The target is large ribosomal subunit protein bL9 from Pseudomonadota.

Target sequence: MQVILLENIGNLGGLGDTVEVKAGYGRNFLIPKGKAVPATKANVAEFEARRAELEKAAAEALAAAQARGEKLAEVGLVTIAANAGDEGKLFGSIGTRDIADAVTAAGCEIDKAEVRLPEGALRETGEHVVAVQVHPEVMIDVTVAVVPE

Starting nanobody, numbered sequentially along the chain: EVQLVESGGGVVQPGGSLRLSCAASGFTISSYNLYWYRQAAGIERELIASILAVGFTYYVDSVKGRFTISRDNSENTMYLQMNSLRAEDTGLYYCAALGLYSVRDEEPLAADYWGQGTLVTVSS

Structure prediction before any mutation:
Amino acid sequence: MQVILLENIGNLGGLGDTVEVKAGYGRNFLIPKGKAVPATKANVAEFEARRAELEKAAAEALAAAQARGEKLAEVGLVTIAANAGDEGKLFGSIGTRDIADAVTAAGCEIDKAEVRLPEGALRETGEHVVAVQVHPEVMIDVTVAVVPE
Amino acid sequence: EVQLVESGGGVVQPGGSLRLSCAASGFTISSYNLYWYRQAAGIERELIASILAVGFTYYVDSVKGRFTISRDNSENTMYLQMNSLRAEDTGLYYCAALGLYSVRDEEPLAADYWGQGTLVTVSS
């Protein structure tokens, strides 16, 4: 089905692009959640009437995320103490919630949904580079030091 | 403290009307997409209507033409006007808000904020 994107969506396209998507994805996710509308003549006309408002909202969201990313980058090294066994292997693990709590305690409030751990929870002591995504286009690397307790 | 508080639920006869309100505090709704969800007994919560920050609306087929979603940014409140109510409309109605460009929007039930729900009962 053809849809007009109402925001930038990674692998699909940019705000205002008309794209072809799988009907289930369009009908069950994009359209109901307001990320796209069907590419009808009426909706094309309404989108163009609102384009400036949509672009302003996108720019404001990006600017706010960039400002938040700058504060996050200023946090520096974040330290988490954890129980470790022989050779630095943790008895448990450090997950997204633990990292979000530690970064927040260090002065920049983030949510666990913003922490990216593509290889799963941390299971060793040492320094780990952890990506924190505060906006689809803004990702900040945070160094997390897991130290023995 | 961020809150969404629904109101306006109640008992109504088939064919009747209700107007639900969703009042936001602790944040400004102007840059949020807003949603109404419905949950019947024993069923998962389902999205029934949405209104975007920029005013586009969506309705599921079962409510299209009977329900009207609206927003008033100056009152920080969203509404759902429900007309021609049917027994199948009985359920708990939730409002939800999702910020533009949120990184937690992968699933139909993902939202930044949820209300606690207001009960609508349609019975003769």

All structures here are modeled, so read every effect on binding as a prediction rather than a measurement.

Trial 1 makes the substitution Leu109→Phe in the nanobody's CDR3, and predicted affinity increases sharply. Neither side chain has a lasting contact with the target, so the effect is presumably indirect, perhaps through loop shape. Nanobody Tyr35 shifts its hydrogen bonding from the backbone of target Lys33 to that of Pro32 and Gly34, and settles against Pro32, while nanobody Tyr37 and Ser50 lose their hydrogen bonds to the target. This design becomes the incumbent.

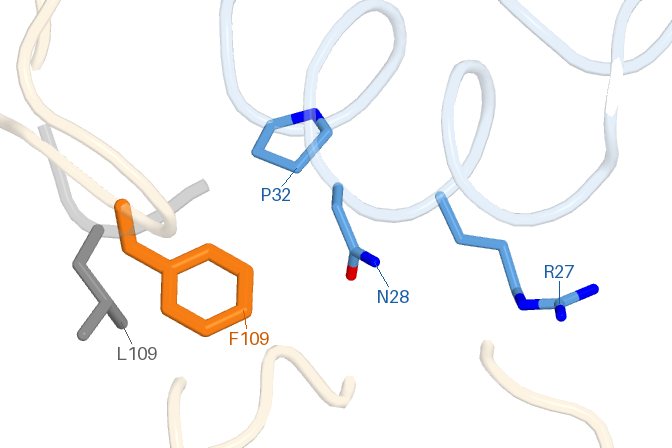
Leu109→Phe near target Arg27, Asn28 and Pro32, with the old binder laid onto the new pose, the old side chain gray, the new one orange and target residues blue. In every panel, a dashed line is a polar contact in that particular model; the discussion ignores those that don't recur across predictions.

Trial 2 combines Tyr35→Arg in CDR1 with Arg104→Gly in CDR3 and is predicted to impair binding severely. The variant cannot be placed reliably on the target. In the incumbent, Tyr35 hydrogen-bonds to the target backbone at Pro32 and Gly34, while Arg104 lies against target Ala113 and bonds through its backbone to Lys33. Losing the aromatic ring or loosening the loop with glycine could each be responsible.

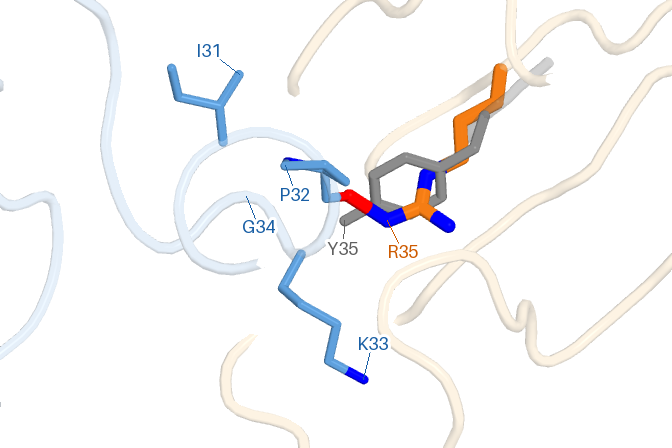
Tyr35→Arg beside target Ile31, Pro32, Lys33 and Gly34.

Trial 3 changes CDR3 with Leu100→Gln, Glu107→Asp, Pro108→Tyr and Ala111→Met, which together are predicted to improve binding. Where Glu107 only grazes target Phe29, Asp107 makes a backbone hydrogen bond to target Lys33. Tyr108 rests on target Asn28 and Pro32, Met111 brushes that same proline, and position 100 stays out of steady contact. Nanobody Ala110 also gains a backbone bond to Lys33 as Glu106 loses one. The loop may fit this helical stretch better, though no single substitution can take the credit. All four are carried forward.

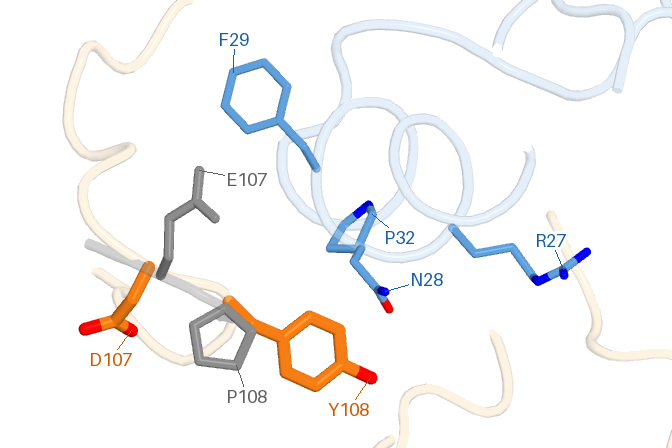
Pro108→Tyr and Glu107→Asp with target Arg27, Asn28, Phe29 and Pro32.

In trial 4, Ser102→Tyr and Tyr108→Trp in CDR3 bring a large decrease in predicted affinity. Trp108 reaches target Tyr25, Asn28 and Phe29, but position 102 loses its backbone hydrogen bond to target Lys35, and neighboring nanobody Tyr101 comes away from target Glu7 and Ala58. The extra bulk may displace the loop. The incumbent stays.

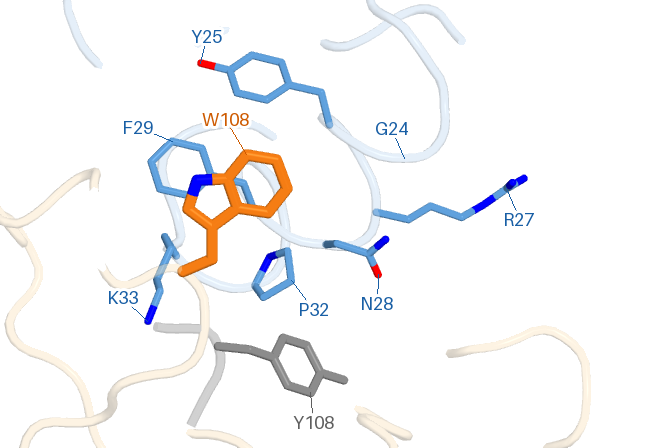
Tyr108→Trp among target Tyr25, Asn28, Phe29, Pro32 and Lys33.

Trial 5 puts Val54→Tyr and Tyr58→Phe into CDR2, and predicted affinity decreases. Tyr54 keeps the backbone bond to target Arg50 and the contact with target Leu54, and extends to Ala57. Phe58 covers target Ile31 and Pro38 just as tyrosine does. Between them, however, nanobody Phe56 loses touch with target Asn43, hinting that the larger residue at 54 shifts the loop. Neither substitution is kept.

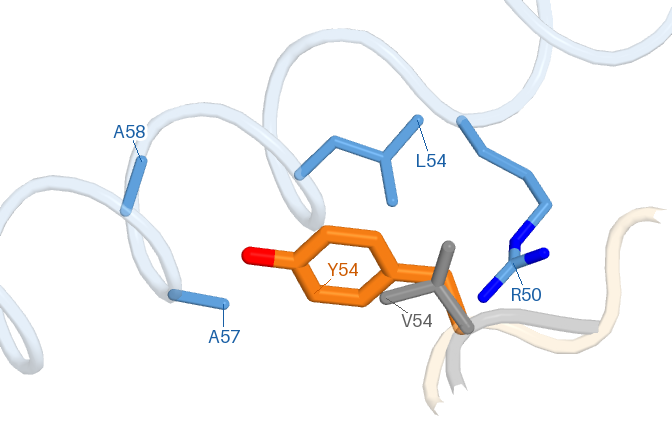
Val54→Tyr alongside target Arg50, Leu54, Ala57 and Ala58.

Trial 6, Asp107→Trp with Ala110→Trp in CDR3, is predicted to impair binding. Both original residues hydrogen-bond to target Lys33 through their backbones, and both bonds disappear. Trp110 leans on target Phe29 and Lys33 instead, while Trp107 finds no stable partner. Backbone bonds depend on precise loop placement, which these large rings probably disturb.

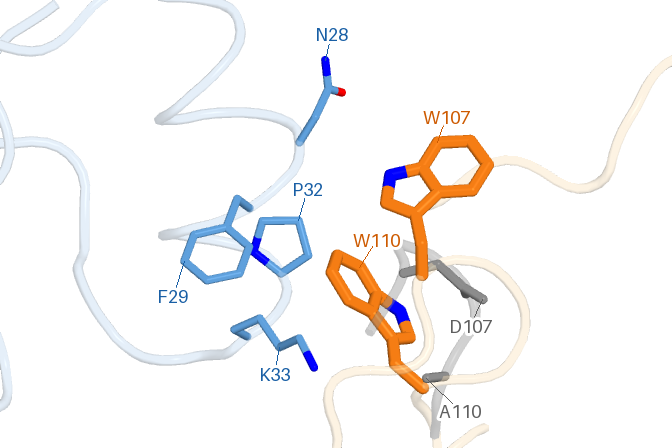
Ala110→Trp and Asp107→Trp near target Asn28, Phe29, Pro32 and Lys33.

Trial 7 makes only Met111→Trp in CDR3, and predicted affinity falls. Methionine just skims target Pro32, whereas tryptophan presses on Pro32 and Lys33. In exchange, nanobody Tyr108 loses its contact with Pro32 and Tyr35 its hydrogen bond to target Gly34. The indole seems to crowd a spot that other residues already serve.

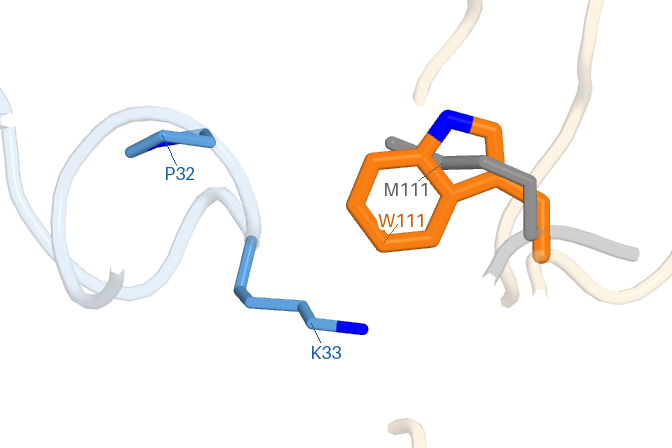
Met111→Trp next to target Pro32 and Lys33.

With the CDR3 substitutions Leu98→His and Asp105→Lys in trial 8, predicted affinity drops steeply. Leu98 sits against target Lys33, whose long aliphatic stem suits a leucine, while histidine makes only glancing contact there. Position 105 leaves target Phe29 and ends up at the fringe of target Arg116, where a positive charge may be unwelcome. Nanobody Arg104 also loses its backbone bond to Lys33.

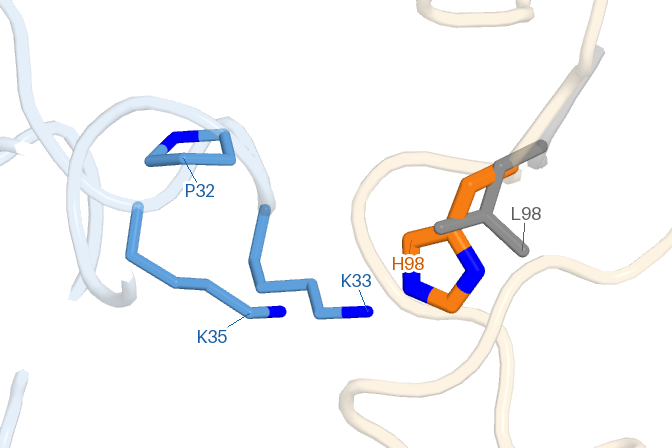
Leu98→His with target Pro32, Lys33 and Lys35.

Trial 9 tests Arg104→Asn in CDR3, leaving predicted affinity essentially unchanged. Asparagine still meets target Ala113 but gives up the salt bridge to target Asp111 and the backbone bond to Lys33. Nanobody Asp105 gains contact with target Lys33 and Lys35, which may compensate. The salt bridge thus looks dispensable, although the incumbent retains Arg104.

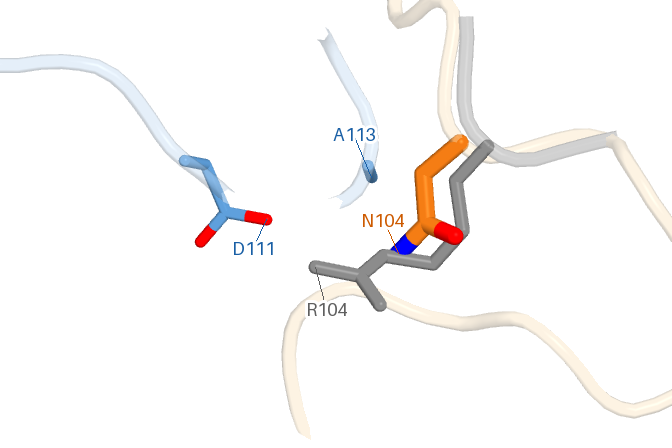
Arg104→Asn beside target Asp111 and Ala113.

Trial 10 groups Val103→His, Arg104→Asn, Tyr108→Pro and Met111→Ala, all in CDR3, and is predicted to impair binding. Val103 nestles among target Glu114, Gln133, His135 and Pro136. Histidine preserves its backbone bond to target Arg116 but loses Glu114 and His135, and nanobody Pro108 and Ala111 make no lasting contact. Since Asn104 alone is neutral, suspicion falls on the other changes, with a poorer fit at 103 a plausible cause.

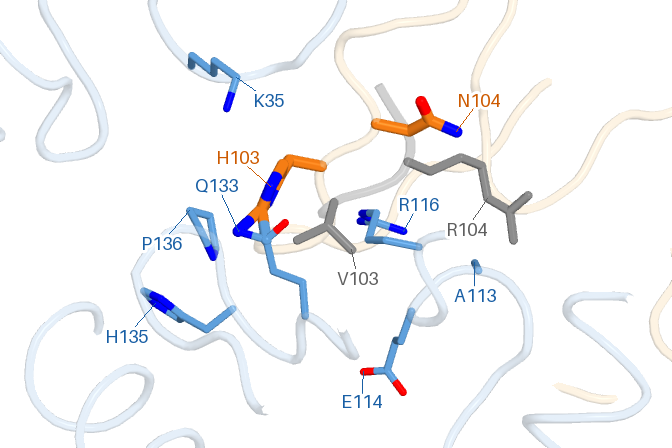
Val103→His and Arg104→Asn among target Ala113, Glu114, Arg116, Gln133, His135 and Pro136.

Trial 11 pairs Asp107→Trp with Tyr108→Ser in CDR3, and predicted affinity decreases. Trp107 finds target Tyr25, and the backbone bond to target Lys33 passes from position 107 to Ser108, which lacks tyrosine's contacts with target Asn28 and Pro32. Nanobody Tyr35, Tyr101 and Arg104 also lose interactions, suggesting that the rearrangement spreads across the interface.

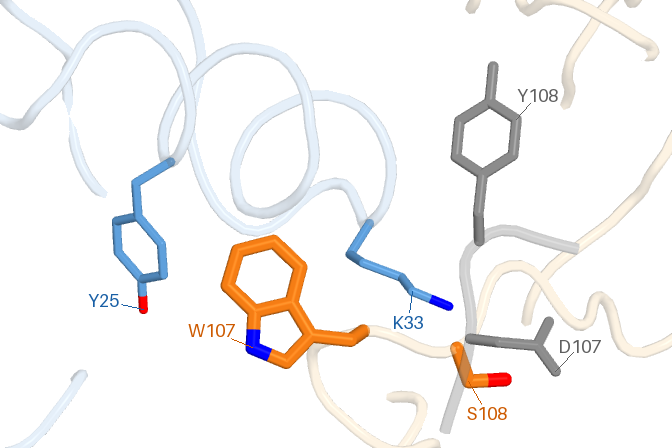
Tyr108→Ser and Asp107→Trp near target Tyr25 and Lys33, with the old binder laid onto the new pose.

In trial 12, Tyr101→Val and Tyr108→Arg in CDR3 are predicted to impair binding greatly. Tyr101 spans target Glu7, Ala58, Ala61, His135 and Pro136, bridging parts of the chain far apart in sequence. The much shorter valine reaches only His135. Arg108 leaves target Pro32 but stays on Asn28 and hydrogen-bonds to it, so the missing ring at 101 is the likelier cause.

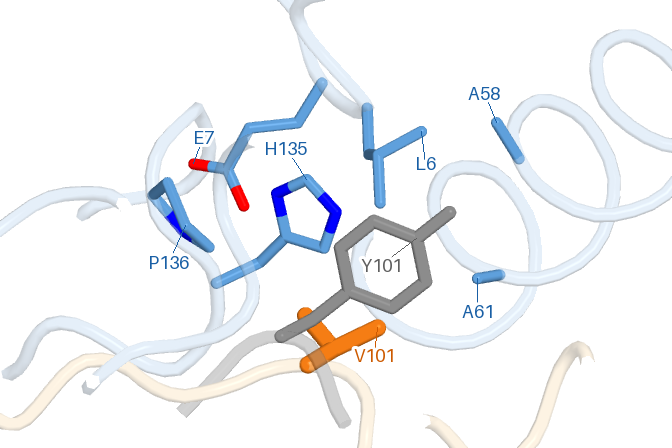
Tyr101→Val with target Glu7, Ala58, Ala61, His135 and Pro136.

Trial 13 introduces Phe56→Asp in CDR2 and Tyr108→Lys in CDR3, and predicted affinity decreases sharply. No trustworthy model of the complex emerges, so only the old contacts offer clues. Phe56 occupies a largely hydrophobic site formed by target Leu6, Val37, Phe47 and Leu54, together with Asn43 and Glu46. Aspartate would leave that surface poorly covered and bring a negative charge near Glu46, though Lys108 may contribute too.

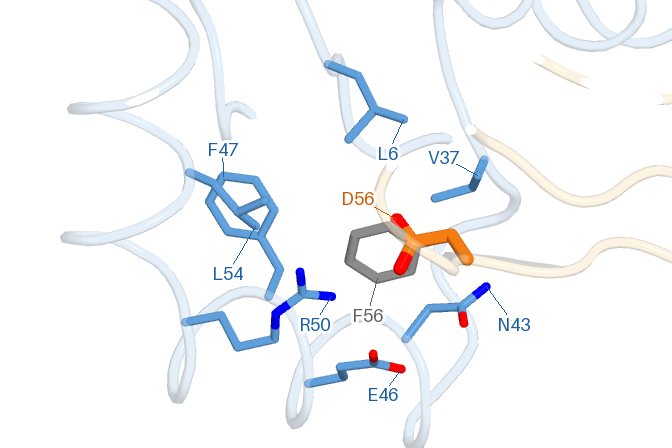
Phe56→Asp among target Leu6, Val37, Glu46, Phe47 and Leu54, with the variant laid onto the earlier design's pose.

Trial 14 combines Val54→Leu in CDR2 with Val103→Ser, Arg104→Asn and Tyr108→Pro in CDR3, for a large decrease in predicted affinity. Leucine reproduces valine's contacts at 54. Ser103, however, loses both the snug fit and the backbone bond to target Arg116, barely reaching Arg116 and Gln133. Nanobody Asn104 disengages, and Pro108 makes only faint contact. A small polar residue at 103 probably cannot hold this part of the loop down.

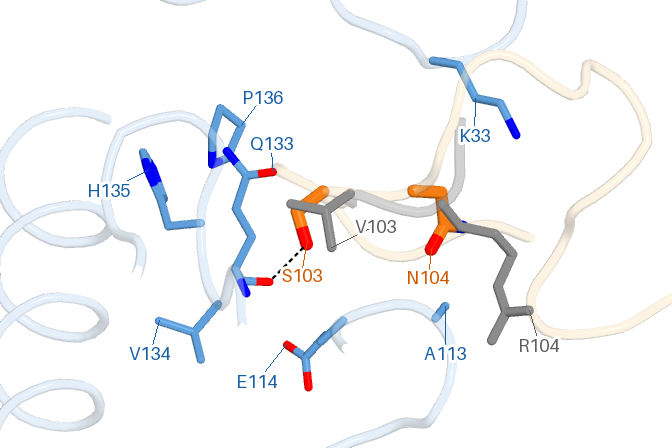
Val103→Ser and Arg104→Asn near target Ala113, Glu114, Gln133, His135 and Pro136.

Trial 15 makes Tyr58→Trp in CDR2, and predicted affinity stays about level. Either ring lies on target Ile31 and Pro38. This nonpolar patch apparently has room for a larger aromatic side chain but offers nothing extra for it, and the incumbent keeps Tyr58.

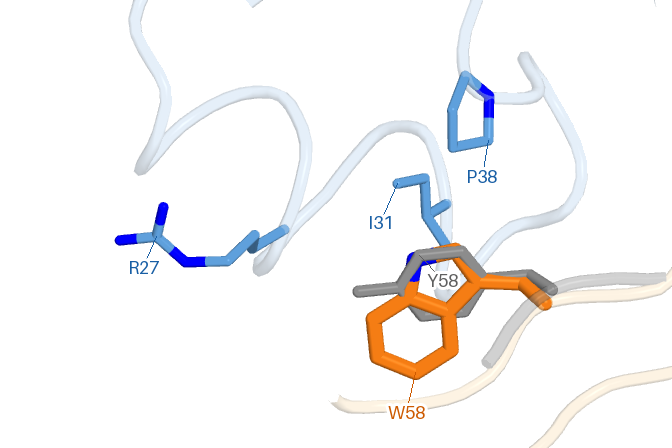
Tyr58→Trp beside target Arg27, Ile31 and Pro38.

Trial 16, Tyr101→Arg plus Ser102→Leu in CDR3, is predicted to impair binding severely. The variant has no dependable bound arrangement. Flexible, charged arginine is probably a poor replacement for a ring lying against target Ala58, Ala61, His135 and Pro136, in line with trial 12. Leucine may also disturb the backbone bond to target Lys35, which is lost with Tyr102 in trial 4.

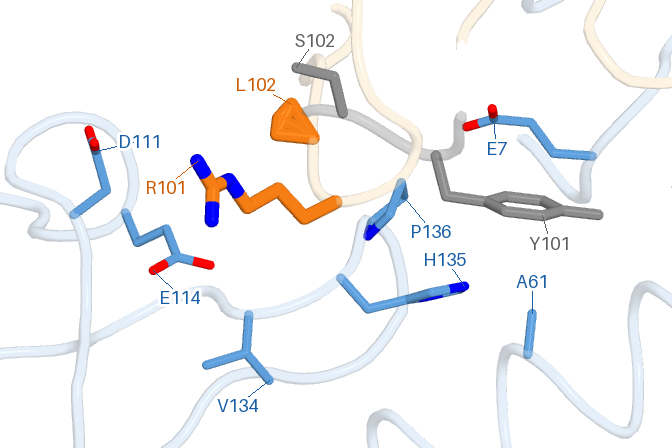
Tyr101→Arg and Ser102→Leu near target Glu7, Ala61, Glu114, His135 and Pro136, with the variant laid onto the earlier design's pose.

Trial 17 pairs Gly99→Glu with Tyr108→Pro in CDR3, and predicted affinity increases. The contacts do not explain this: position 99 has no steady target partner before or after, and Pro108 only grazes target Asn28, Pro32 and Lys33, where tyrosine rests on the first two. Removing a glycine and restoring a proline could stiffen the loop in a useful shape. Pro108 also appears in trials 10 and 14, where its companions may account for the losses. Both substitutions enter the incumbent.

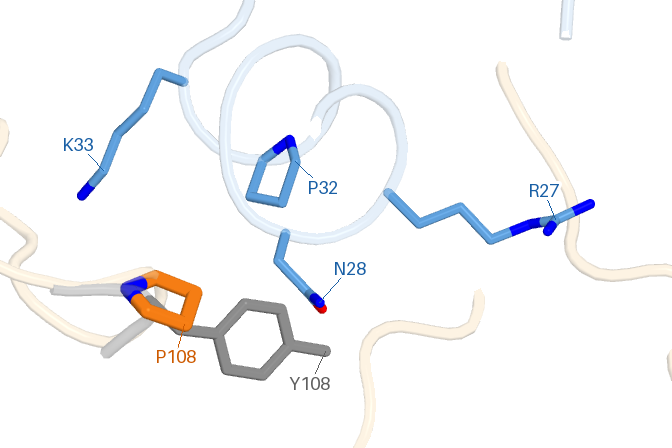
Tyr108→Pro with target Arg27, Asn28, Pro32 and Lys33.

In trial 18, Tyr58→Phe in CDR2 and Pro108→Glu in CDR3 make little difference to predicted affinity. Phe58 stays on target Ile31 and Pro38, Glu108 meets target Pro32, and nanobody Asp105 trades contact with target Phe29 for a salt bridge to Arg116. The hydroxyl at 58 appears unnecessary, which points toward Tyr54 as the problem in trial 5. The incumbent stands.

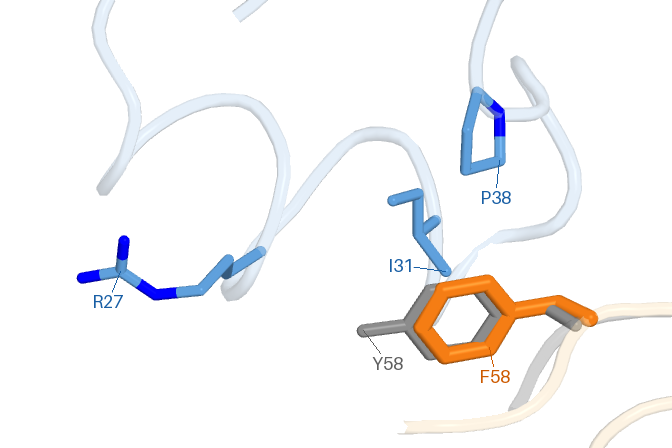
Tyr58→Phe next to target Arg27, Ile31 and Pro38.

The best design overall comes from trial 17. It carries Gly99→Glu, Leu100→Gln, Glu107→Asp, Leu109→Phe and Ala111→Met, with position 108 back at its original proline. Its interface is modeled with confidence, and it is predicted to bind far better than the starting nanobody.

Final sequence: EVQLVESGGGVVQPGGSLRLSCAASGFTISSYNLYWYRQAAGIERELIASILAVGFTYYVDSVKGRFTISRDNSENTMYLQMNSLRAEDTGLYYCAALEQYSVRDEDPFAMDYWGQGTLVTVSS

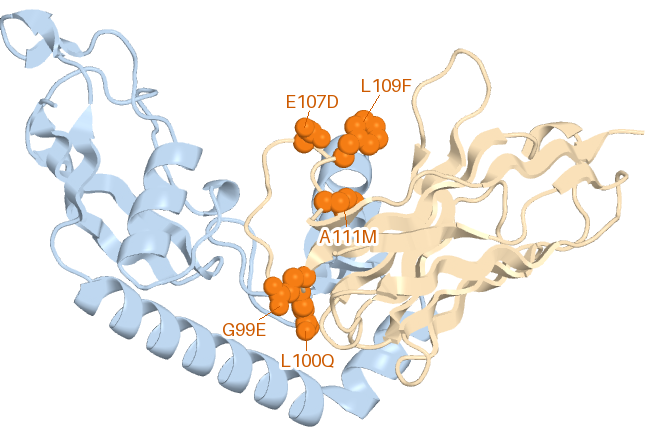
The whole final complex, with the target pale blue, the nanobody pale orange and side chains that differ from the start as orange spheres.

For this target, the predictions favor aromatic anchors at nanobody positions 56 and 101: phenylalanine against target Leu6, Val37 and Phe47, and tyrosine reaching from target Ala58 to His135 and Pro136. They also favor compact, nonpolar valine at 103, a small residue at 102, and probably a modest aliphatic one at 54. The target's Pro32 to Gly34 segment is held by nanobody Tyr35 and Leu98 and by backbone hydrogen bonds from positions 104, 107 and 110. Most of these preferences are inferred from combined substitutions.

There is more freedom at nanobody position 58, which accepts different aromatic rings, at 104, which tolerates asparagine, and at 108, where proline, tyrosine and glutamate all occur in designs that fare well. Predicted gains come with CDR3 changes that mostly make little direct contact, most clearly Phe109. The models argue against shrinking or charging the anchors, putting polar residues at 103, and crowding tryptophan into positions 107, 108, 110 or 111, where new contacts repeatedly come at the expense of existing ones.